Student: The target is a Roadblock/LAMTOR2 domain-containing protein from Thermotogae, possibly just one domain of it, and the site is a mostly helical surface. The binder is a nanobody.

The target sequence is: MDKLNRDKLESIATKVESLGEDVGLLLRLADTNGRSYGSPLPAEIPELIIALAKSTRSRSSTTIGKDMVYALPVFIEGETLIVIIYGEVREDHSFRLIKHVLERSMV

The starting nanobody is: DVQLQASGGGSVQAGGSLRLSCVASQNIEDFDYMGWYRQVPGSQRERVALIFDEYTLYAGSVEGRFTISRDNAKNSIYLQMNNLKPEDSAVYYCRAKGDRTYWGQGTQVTVSS

Computed backbone of the complex, before any changes:
Amino acid sequence: MDKLNRDKLESIATKVESLGEDVGLLLRLADTNGRSYGSPLPAEIPELIIALAKSTRSRSSTTIGKDMVYALPVFIEGETLIVIIYGEVREDHSFRLIKHVLERSMV
Amino acid sequence: DVQLQASGGGSVQAGGSLRLSCVASQNIEDFDYMGWYRQVPGSQRERVALIFDEYTLYAGSVEGRFTISRDNAKNSIYLQMNNLKPEDSAVYYCRAKGDRTYWGQGTQVTVSS
Repeated sequence: MDKLNRDKLESIATKVESLGEDVGLLLRLADTNGRSYGSPLPAEIPELIIALAKSTRSRSSTTIGKDMVYALPVFIEGETLIVIIYGEVREDHSFRLIKHVLERSMV
Repeated sequence: DVQLQASGGGSVQAGGSLRLSCVASQNIEDFDYMGWYRQVPGSQRERVALIFDEYTLYAGSVEGRFTISRDNAKNSIYLQMNNLKPEDSAVYYCRAKGDRTYWGQGTQVTVSS
């Protein structure tokens, strides 16, 4: 908890956004309370998918208009964070890559 | 400093095959992921394939024709390119992502019809 201050969360958010650019996905970082870090969210998301991702410890999804949005829980330095993914993910390996890169230092 | 040395490019006729190699100057298990990108003059580099652990991701235009693989003992990744098409002609770059991004020099692939 005290290891993920705002400066650290903003740094993680930068890594998340860079990973999105590398793999062709639009990614943003949020906490389990729905507070976002880094660049602004391109669209407001329902708090429910964040709450579901937290409670189930599994990714959740919904649509906003015709667009898919996912909430992917990741575990970083003892904290659960949420990677918000905008757009359809067609291959499960994309979720695995995101978790692999972000959780790597915690192994 | 990390160095990536790509090789294996060349000229082939459409329908042919080539195998690219990329050797890193350090243990490739230390990177988050590695991959191949390609660039046609006047365009941005585009992702072709990524590899991390036992998993891979491919651009839709090459899926089913290209295979990325890794040999940790040789600090290398490979790209097997089958059923090559003229639109696959490009300079191919090896990339490694860790603390920073590292690029190889590139190897030319030319596919004639």

What does the site offer?

Tutor: The target has a hydrophobic patch of L19, V23, L97 and V101, with polar and charged residues such as D22, H100 and R104 alongside. Numbering is sequential along each chain and follows no antibody scheme. All structures and outcomes here are computed predictions, untested by experiment. Each round starts from the best design so far, the baseline, and every swap is in the binder.

Student: We begin with D32W in CDR1. The aspartate has a backbone hydrogen bond with target H100, rests against V101 and forms a salt bridge with R104.

Tutor: Predicted binding is unchanged, and the baseline stays. Tryptophan lies against target V101 and S105, so added surface may offset the lost polar bonds.

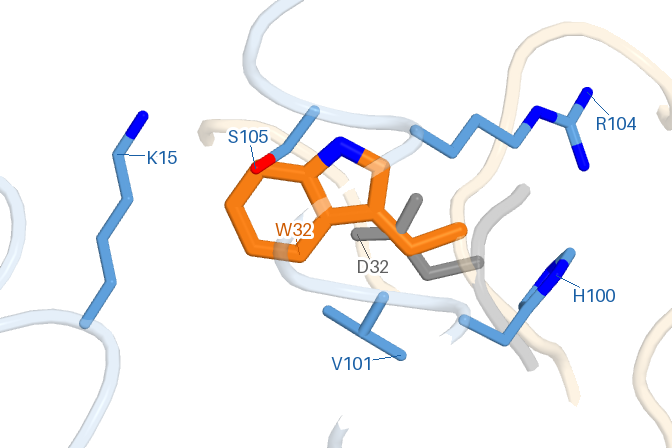
D32W near target H100, V101, R104 and S105, with the old side chain gray, the new one orange and target residues blue. The close-ups each come from a single predicted structure, whose polar contacts are dashed; the discussion ignores those that don't recur across predictions.

Student: What about D32L with D53G? In CDR2, D53 touches and hydrogen bonds to target H100.

Tutor: The pair comes out level in the prediction and is not kept. Leucine retains the backbone bond and meets target R104, while glycine only grazes H100. Binder E29 and Y33 also lose contacts, so the tie has no obvious explanation.

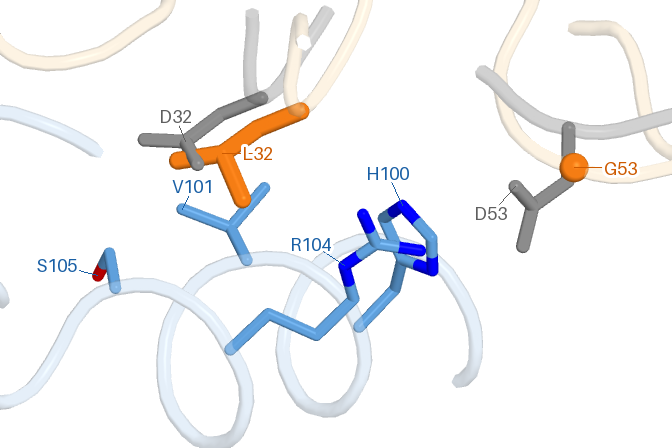
D32L and D53G with target H100, V101, R104 and S105.

Student: Binder L57, in CDR2, sits against target E91 and H93. What does L57M do?

Tutor: Expected affinity is about the same, so leucine stays. Methionine brushes target V23, E91, H93, S94 and L97, perhaps too loosely to add anything.

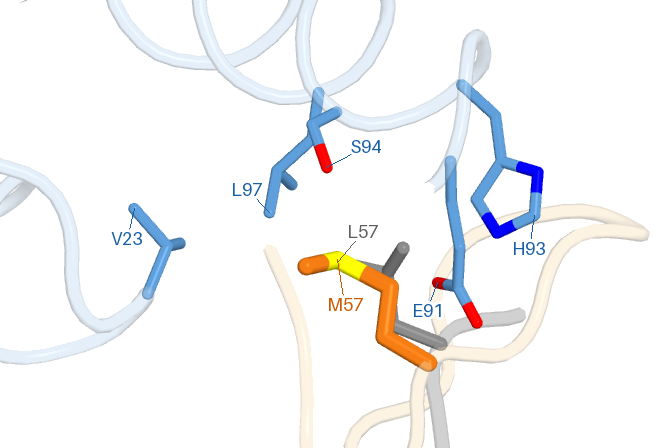
L57M with target V23, E91, H93, S94 and L97.

Student: And L57F, putting a ring in place of that leucine?

Tutor: Predicted binding is again unchanged, as is the baseline. Phenylalanine contacts target H93, S94 and L97, while binder E29 loses its backbone bond with target R104. The position seems to tolerate several hydrophobic shapes here.

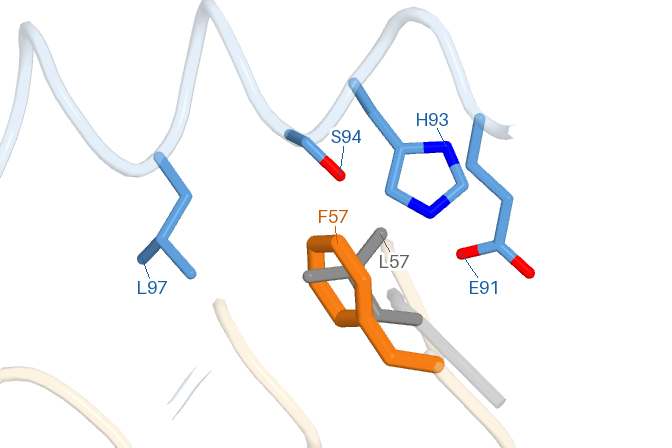
L57F with target E91, H93, S94 and L97.

Student: Next come T56I and K97S. T56 in CDR2 grazes target H93, and K97 in CDR3 just reaches target S18 and D22.

Tutor: This is predicted to weaken binding and is dropped. No reliable bound arrangement emerges. Removing a positive charge near target D22 may hurt, but the two swaps cannot be separated.

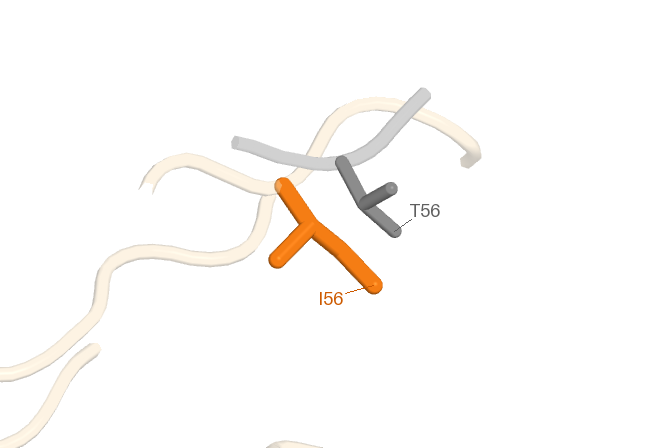
T56I, with no target residue close enough to be drawn.

Student: How about L57I with G98D? The leucine touches target E91 and H93, while G98 in CDR3 has no lasting contact.

Tutor: The pair is expected to enhance affinity and becomes the baseline. Isoleucine keeps both neighbours and adds target L97, while binder D98 makes no consistent contact. Extra hydrophobic packing could help, though either swap might be responsible.

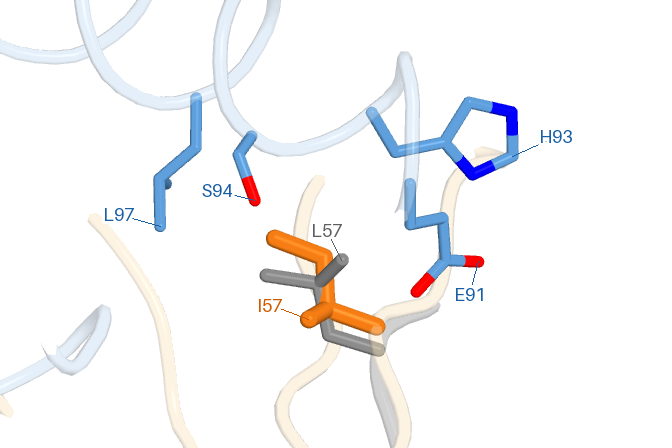
L57I with target E91, H93, S94 and L97.

Student: Now F31S and Y55S. F31 in CDR1 has a backbone hydrogen bond with target R104. Y55 in CDR2 lies against target H93 and R96, hydrogen bonding to the latter.

Tutor: Predicted binding is reduced, so neither is kept. The modelled complex is too uncertain to read, but serines plausibly leave gaps where the aromatic rings support the interface or the loops.

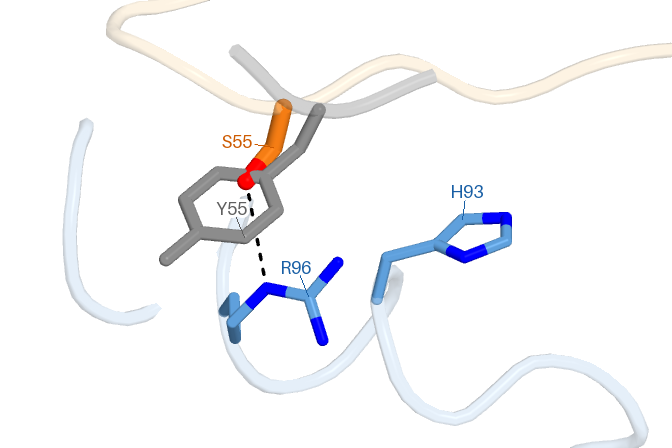
Y55S with target H93 and R96.

Student: What if that tyrosine changes by Y55Q, together with Y33W? Y33 in CDR1 nestles among target L19, D22, L97 and V101 and hydrogen bonds to D22.

Tutor: That comes out far behind in the prediction and is discarded, with no dependable placement of the binder. Tryptophan lacks the hydroxyl and may be too bulky, although losing the Y55 ring could also matter.

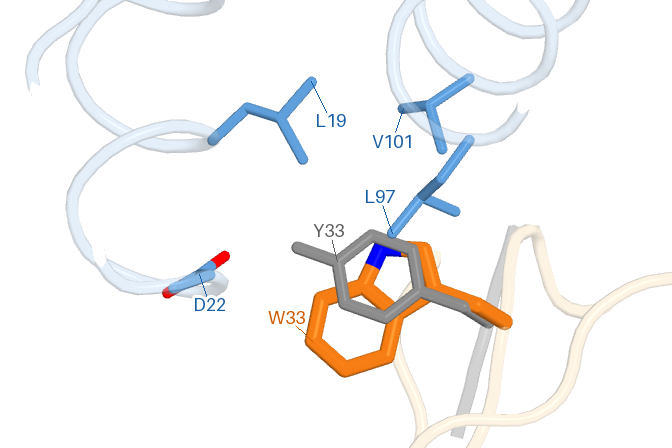
Y33W with target L19, D22, L97 and V101.

Student: Then I57L with T101V? I57 touches target E91, H93 and L97, while binder T101 in CDR3 has no stable partner.

Tutor: Predicted binding is unchanged, and the baseline holds. Leucine now meets target V23, and the new valine does not engage. This casts doubt on isoleucine alone explaining the earlier gain.

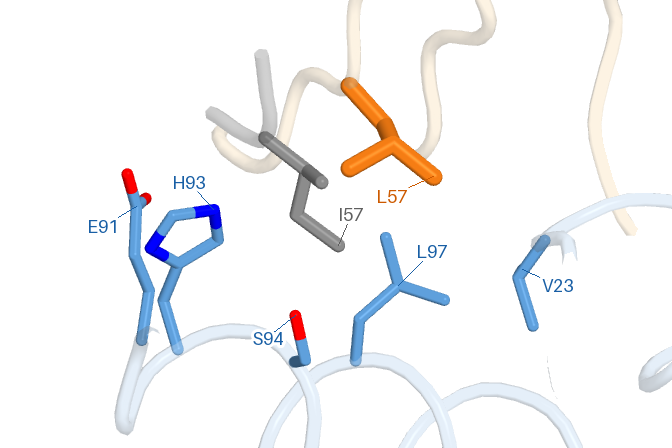
I57L with target V23, E91, H93, S94 and L97.

Student: F52E puts a charge into CDR2, where phenylalanine presses against target R96, L97 and H100. What happens?

Tutor: It is predicted to strengthen binding and is carried forward. Glutamate lies along target H100 and V101 and forms a salt bridge with R104, as binder D32 loses its contacts with all three. Binder L50 now meets target D22 and V23, and framework R47 hydrogen bonds to the V23 backbone. The gain may reflect the charge pair, or the binder settling differently without the ring.

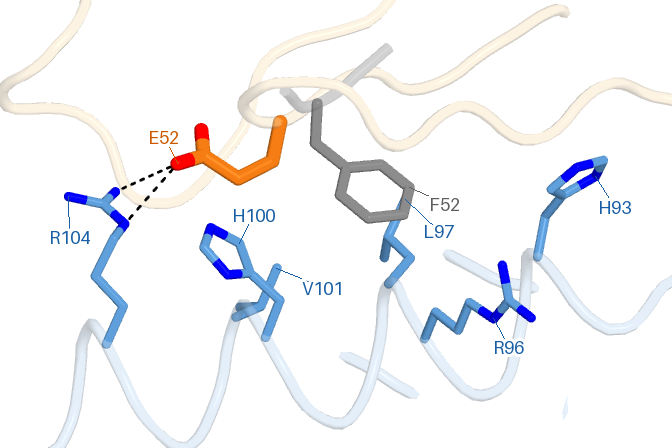
F52E with target R96, L97, H100, V101 and R104.

Student: Binder R95, in CDR3, forms a salt bridge with target D22. How does R95A fare?

Tutor: It is expected to reduce affinity, so arginine stays. Alanine makes no lasting contact. Binder K97 steps in, bonding to target S18 and D22, but apparently cannot make up for the lost bridge.

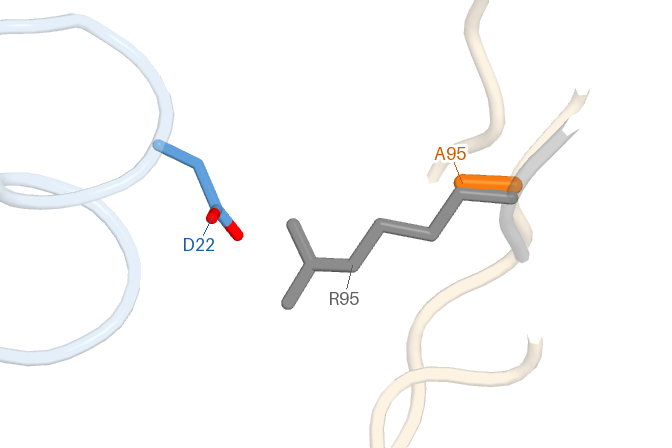
R95A with target D22.

Student: And K97R with T101V? In the baseline, the lysine only skims target S18 and D22, and the threonine has no regular contact.

Tutor: Predicted binding is improved, and both join the baseline. Arginine hydrogen bonds to target S18 and forms a salt bridge with D22, while the valine stays unengaged. Arginine's broad charged tip is the likelier cause, though it is not tested alone.

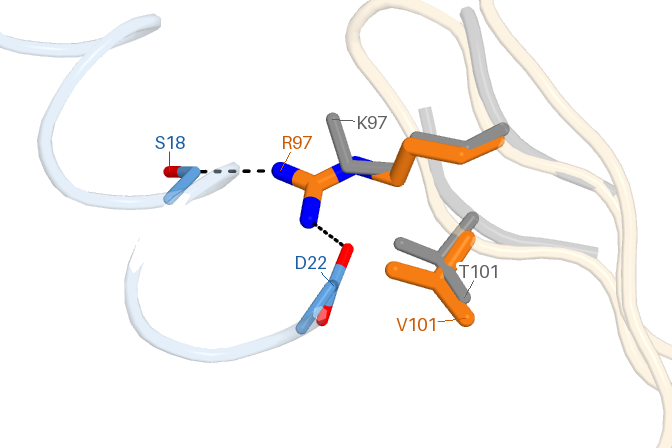
K97R and T101V with target S18 and D22.

Student: Next are L50D and E52W in CDR2. L50 rests on target D22 and V23. E52 touches target H100, V101 and R104, pairing with the R104 charge.

Tutor: Predicted binding is greatly reduced, and both are dropped. Aspartate finds no partner, and tryptophan covers target H93, R96, L97 and H100. Binder D32 regains its old contacts, while R47 loses its bond to target V23. A large ring may undo the resettling, and target D22 may repel the new acid.

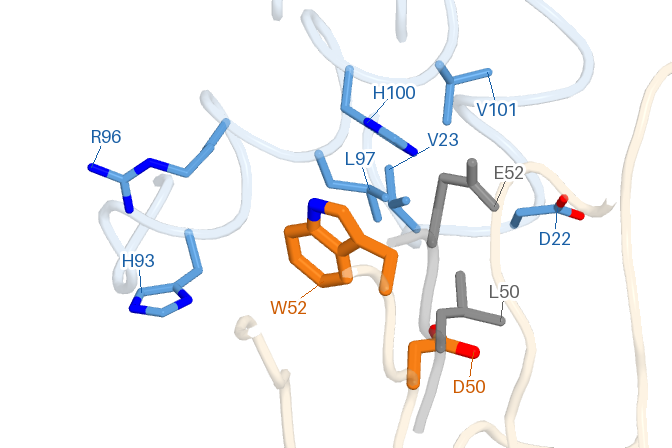
E52W and L50D with target D22, V23, R96, L97 and H100.

Student: What about L50Y alone, at that same contact with target D22 and V23?

Tutor: It is predicted to weaken binding sharply and is set aside. Tyrosine still touches both, and binder R47 now leans on them too, but hydrogen bonds from R47 to target V23 and from binder R97 to target S18 disappear. The ring probably crowds its neighbours.

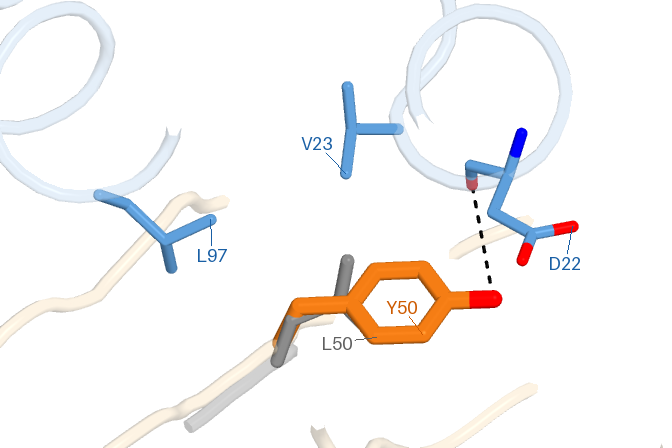
L50Y with target D22, V23 and L97.

Student: Binder I57 now contacts target V23, H93, S94 and L97. What does I57L do by itself?

Tutor: It ties in the prediction, so isoleucine remains. Leucine keeps all of these but H93, and binder D53 gains a salt bridge with target R104. The two isomers look largely interchangeable.

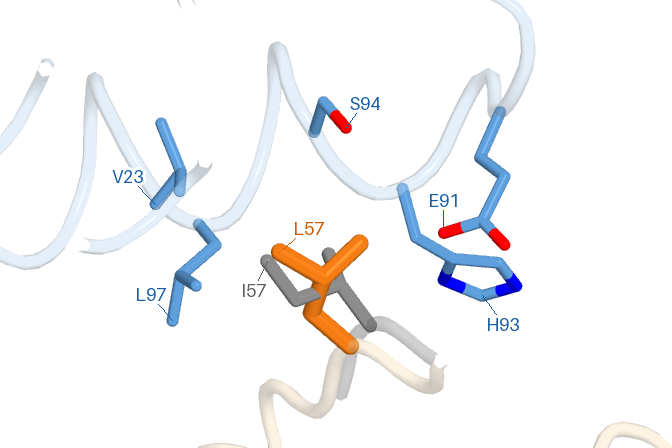
I57L with target V23, H93, S94 and L97.

Student: Consider L50M with E52A, replacing the leucine on target D22 and V23 and the glutamate on target H100, V101 and R104.

Tutor: This comes out ahead in the prediction and becomes the baseline. Methionine keeps the leucine's partners, alanine touches target L97, and binder D53 takes over the bridge to R104. So position 52 need not be acidic. A small residue there and a flexible one at 50 may fit better, though their shares are unknown.

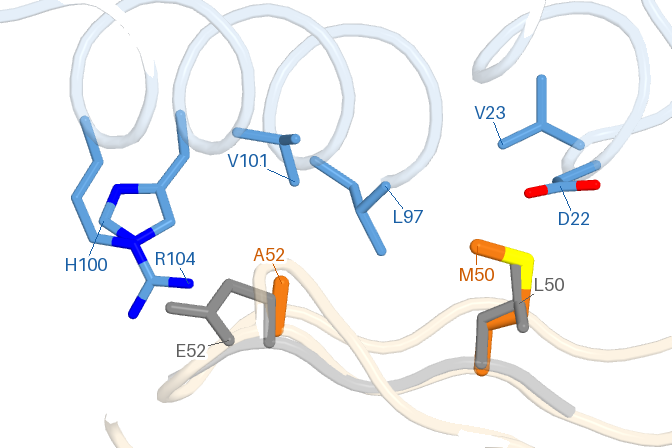
E52A and L50M with target D22, V23, L97, H100 and R104.

Student: What of R95H with R97H? Both arginines form salt bridges with target D22, and R97 also bonds to target S18.

Tutor: The pair is expected to reduce affinity and is not adopted. Both histidines make only glancing contact, though binder Y37 gains a hydrogen bond to target D22. Shorter and mostly uncharged, histidine is probably a poor substitute beside an acid.

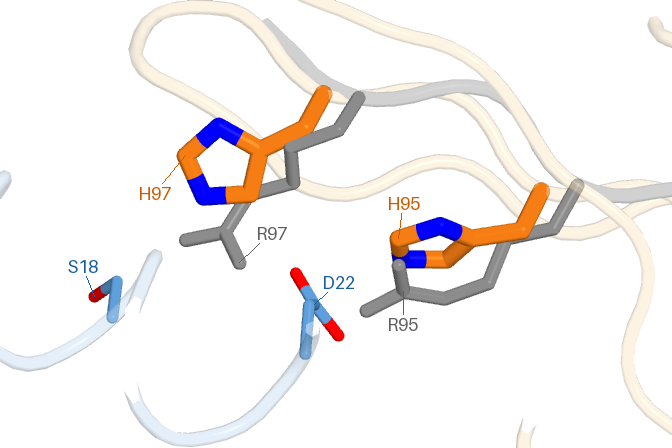
R95H and R97H with target S18 and D22.

Student: Now D53E and I57F. D53 lies against target H100 and R104, with a hydrogen bond and a salt bridge respectively. I57 contacts target V23, H93, S94 and L97.

Tutor: Predicted binding falls steeply, so the baseline stands. Glutamate preserves both polar bonds, but phenylalanine retains only target S94, and binder F31 loses its backbone bond with R104. The ring, tolerated earlier, may no longer fit the shifted interface, or the longer acid may displace its neighbours.

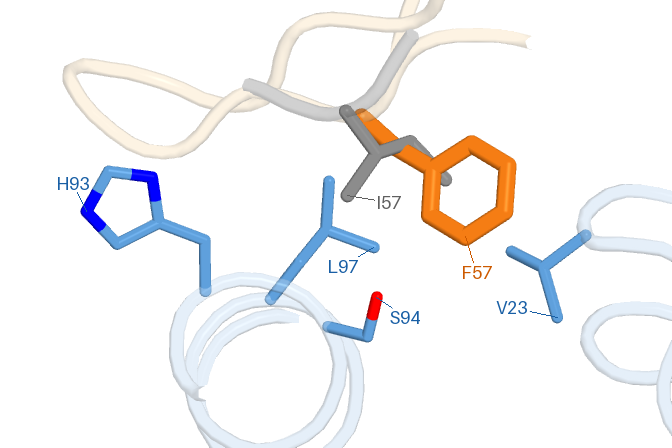
I57F with target V23, H93, S94 and L97.

Student: And D53S with D99W? D53 holds target H100 and R104, while D99 in CDR3 forms a salt bridge with target K15.

Tutor: Expected affinity is about the same, and neither is kept. Serine touches target H100, tryptophan finds no firm contact, and binder R97 loses its bond to target S18. Binder D32 picks up bridges to both K15 and R104, which may compensate.

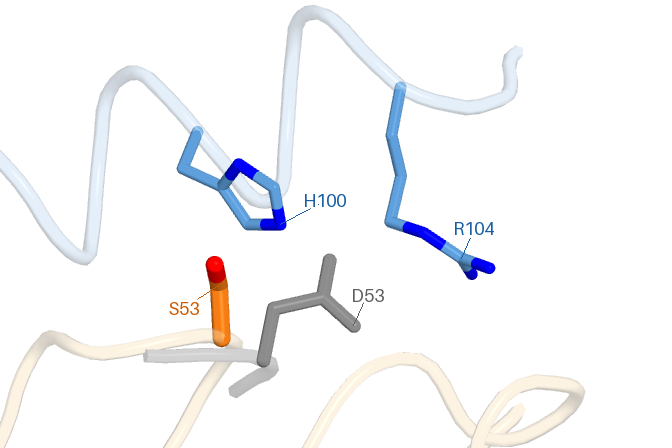
D53S with target H100 and R104.

Student: Which design is best overall?

Tutor: The one from the L50M and E52A round, which is far ahead of the start in predicted binding and has a confidently modelled interface. Relative to the start, it carries L50M, F52A, L57I, K97R, G98D and T101V.

Its sequence is: DVQLQASGGGSVQAGGSLRLSCVASQNIEDFDYMGWYRQVPGSQRERVAMIADEYTIYAGSVEGRFTISRDNAKNSIYLQMNNLKPEDSAVYYCRARDDRVYWGQGTQVTVSS

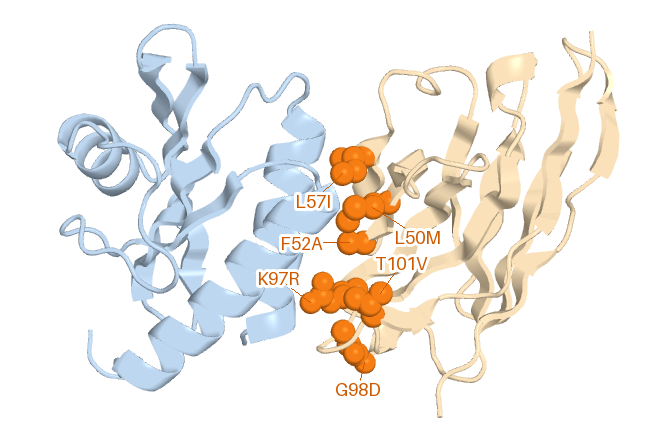
The whole final complex, with the target pale blue, the binder pale orange and side chains that differ from the start as orange spheres.

Student: So what does this target want from a binder?

Tutor: The predictions favor long, positive side chains facing target D22, supplied by arginines at binder 95 and 97, with framework R47 bonding to the target backbone nearby. Over the hydrophobic patch they favor methionine or leucine at binder 50, alanine or glutamate instead of a ring at 52, and isoleucine or leucine at 57. They also support keeping the tyrosines at 33 and 55, though neither is changed alone. An acid near target R104 recurs, and binder 32, 52 or 53 can provide it.

They argue against shortening those CDR3 arginines or placing tyrosine at 50. On the evidence of paired swaps only, they also disfavor aspartate at 50 with tryptophan at 52, and glutamate at 53 with phenylalanine at 57.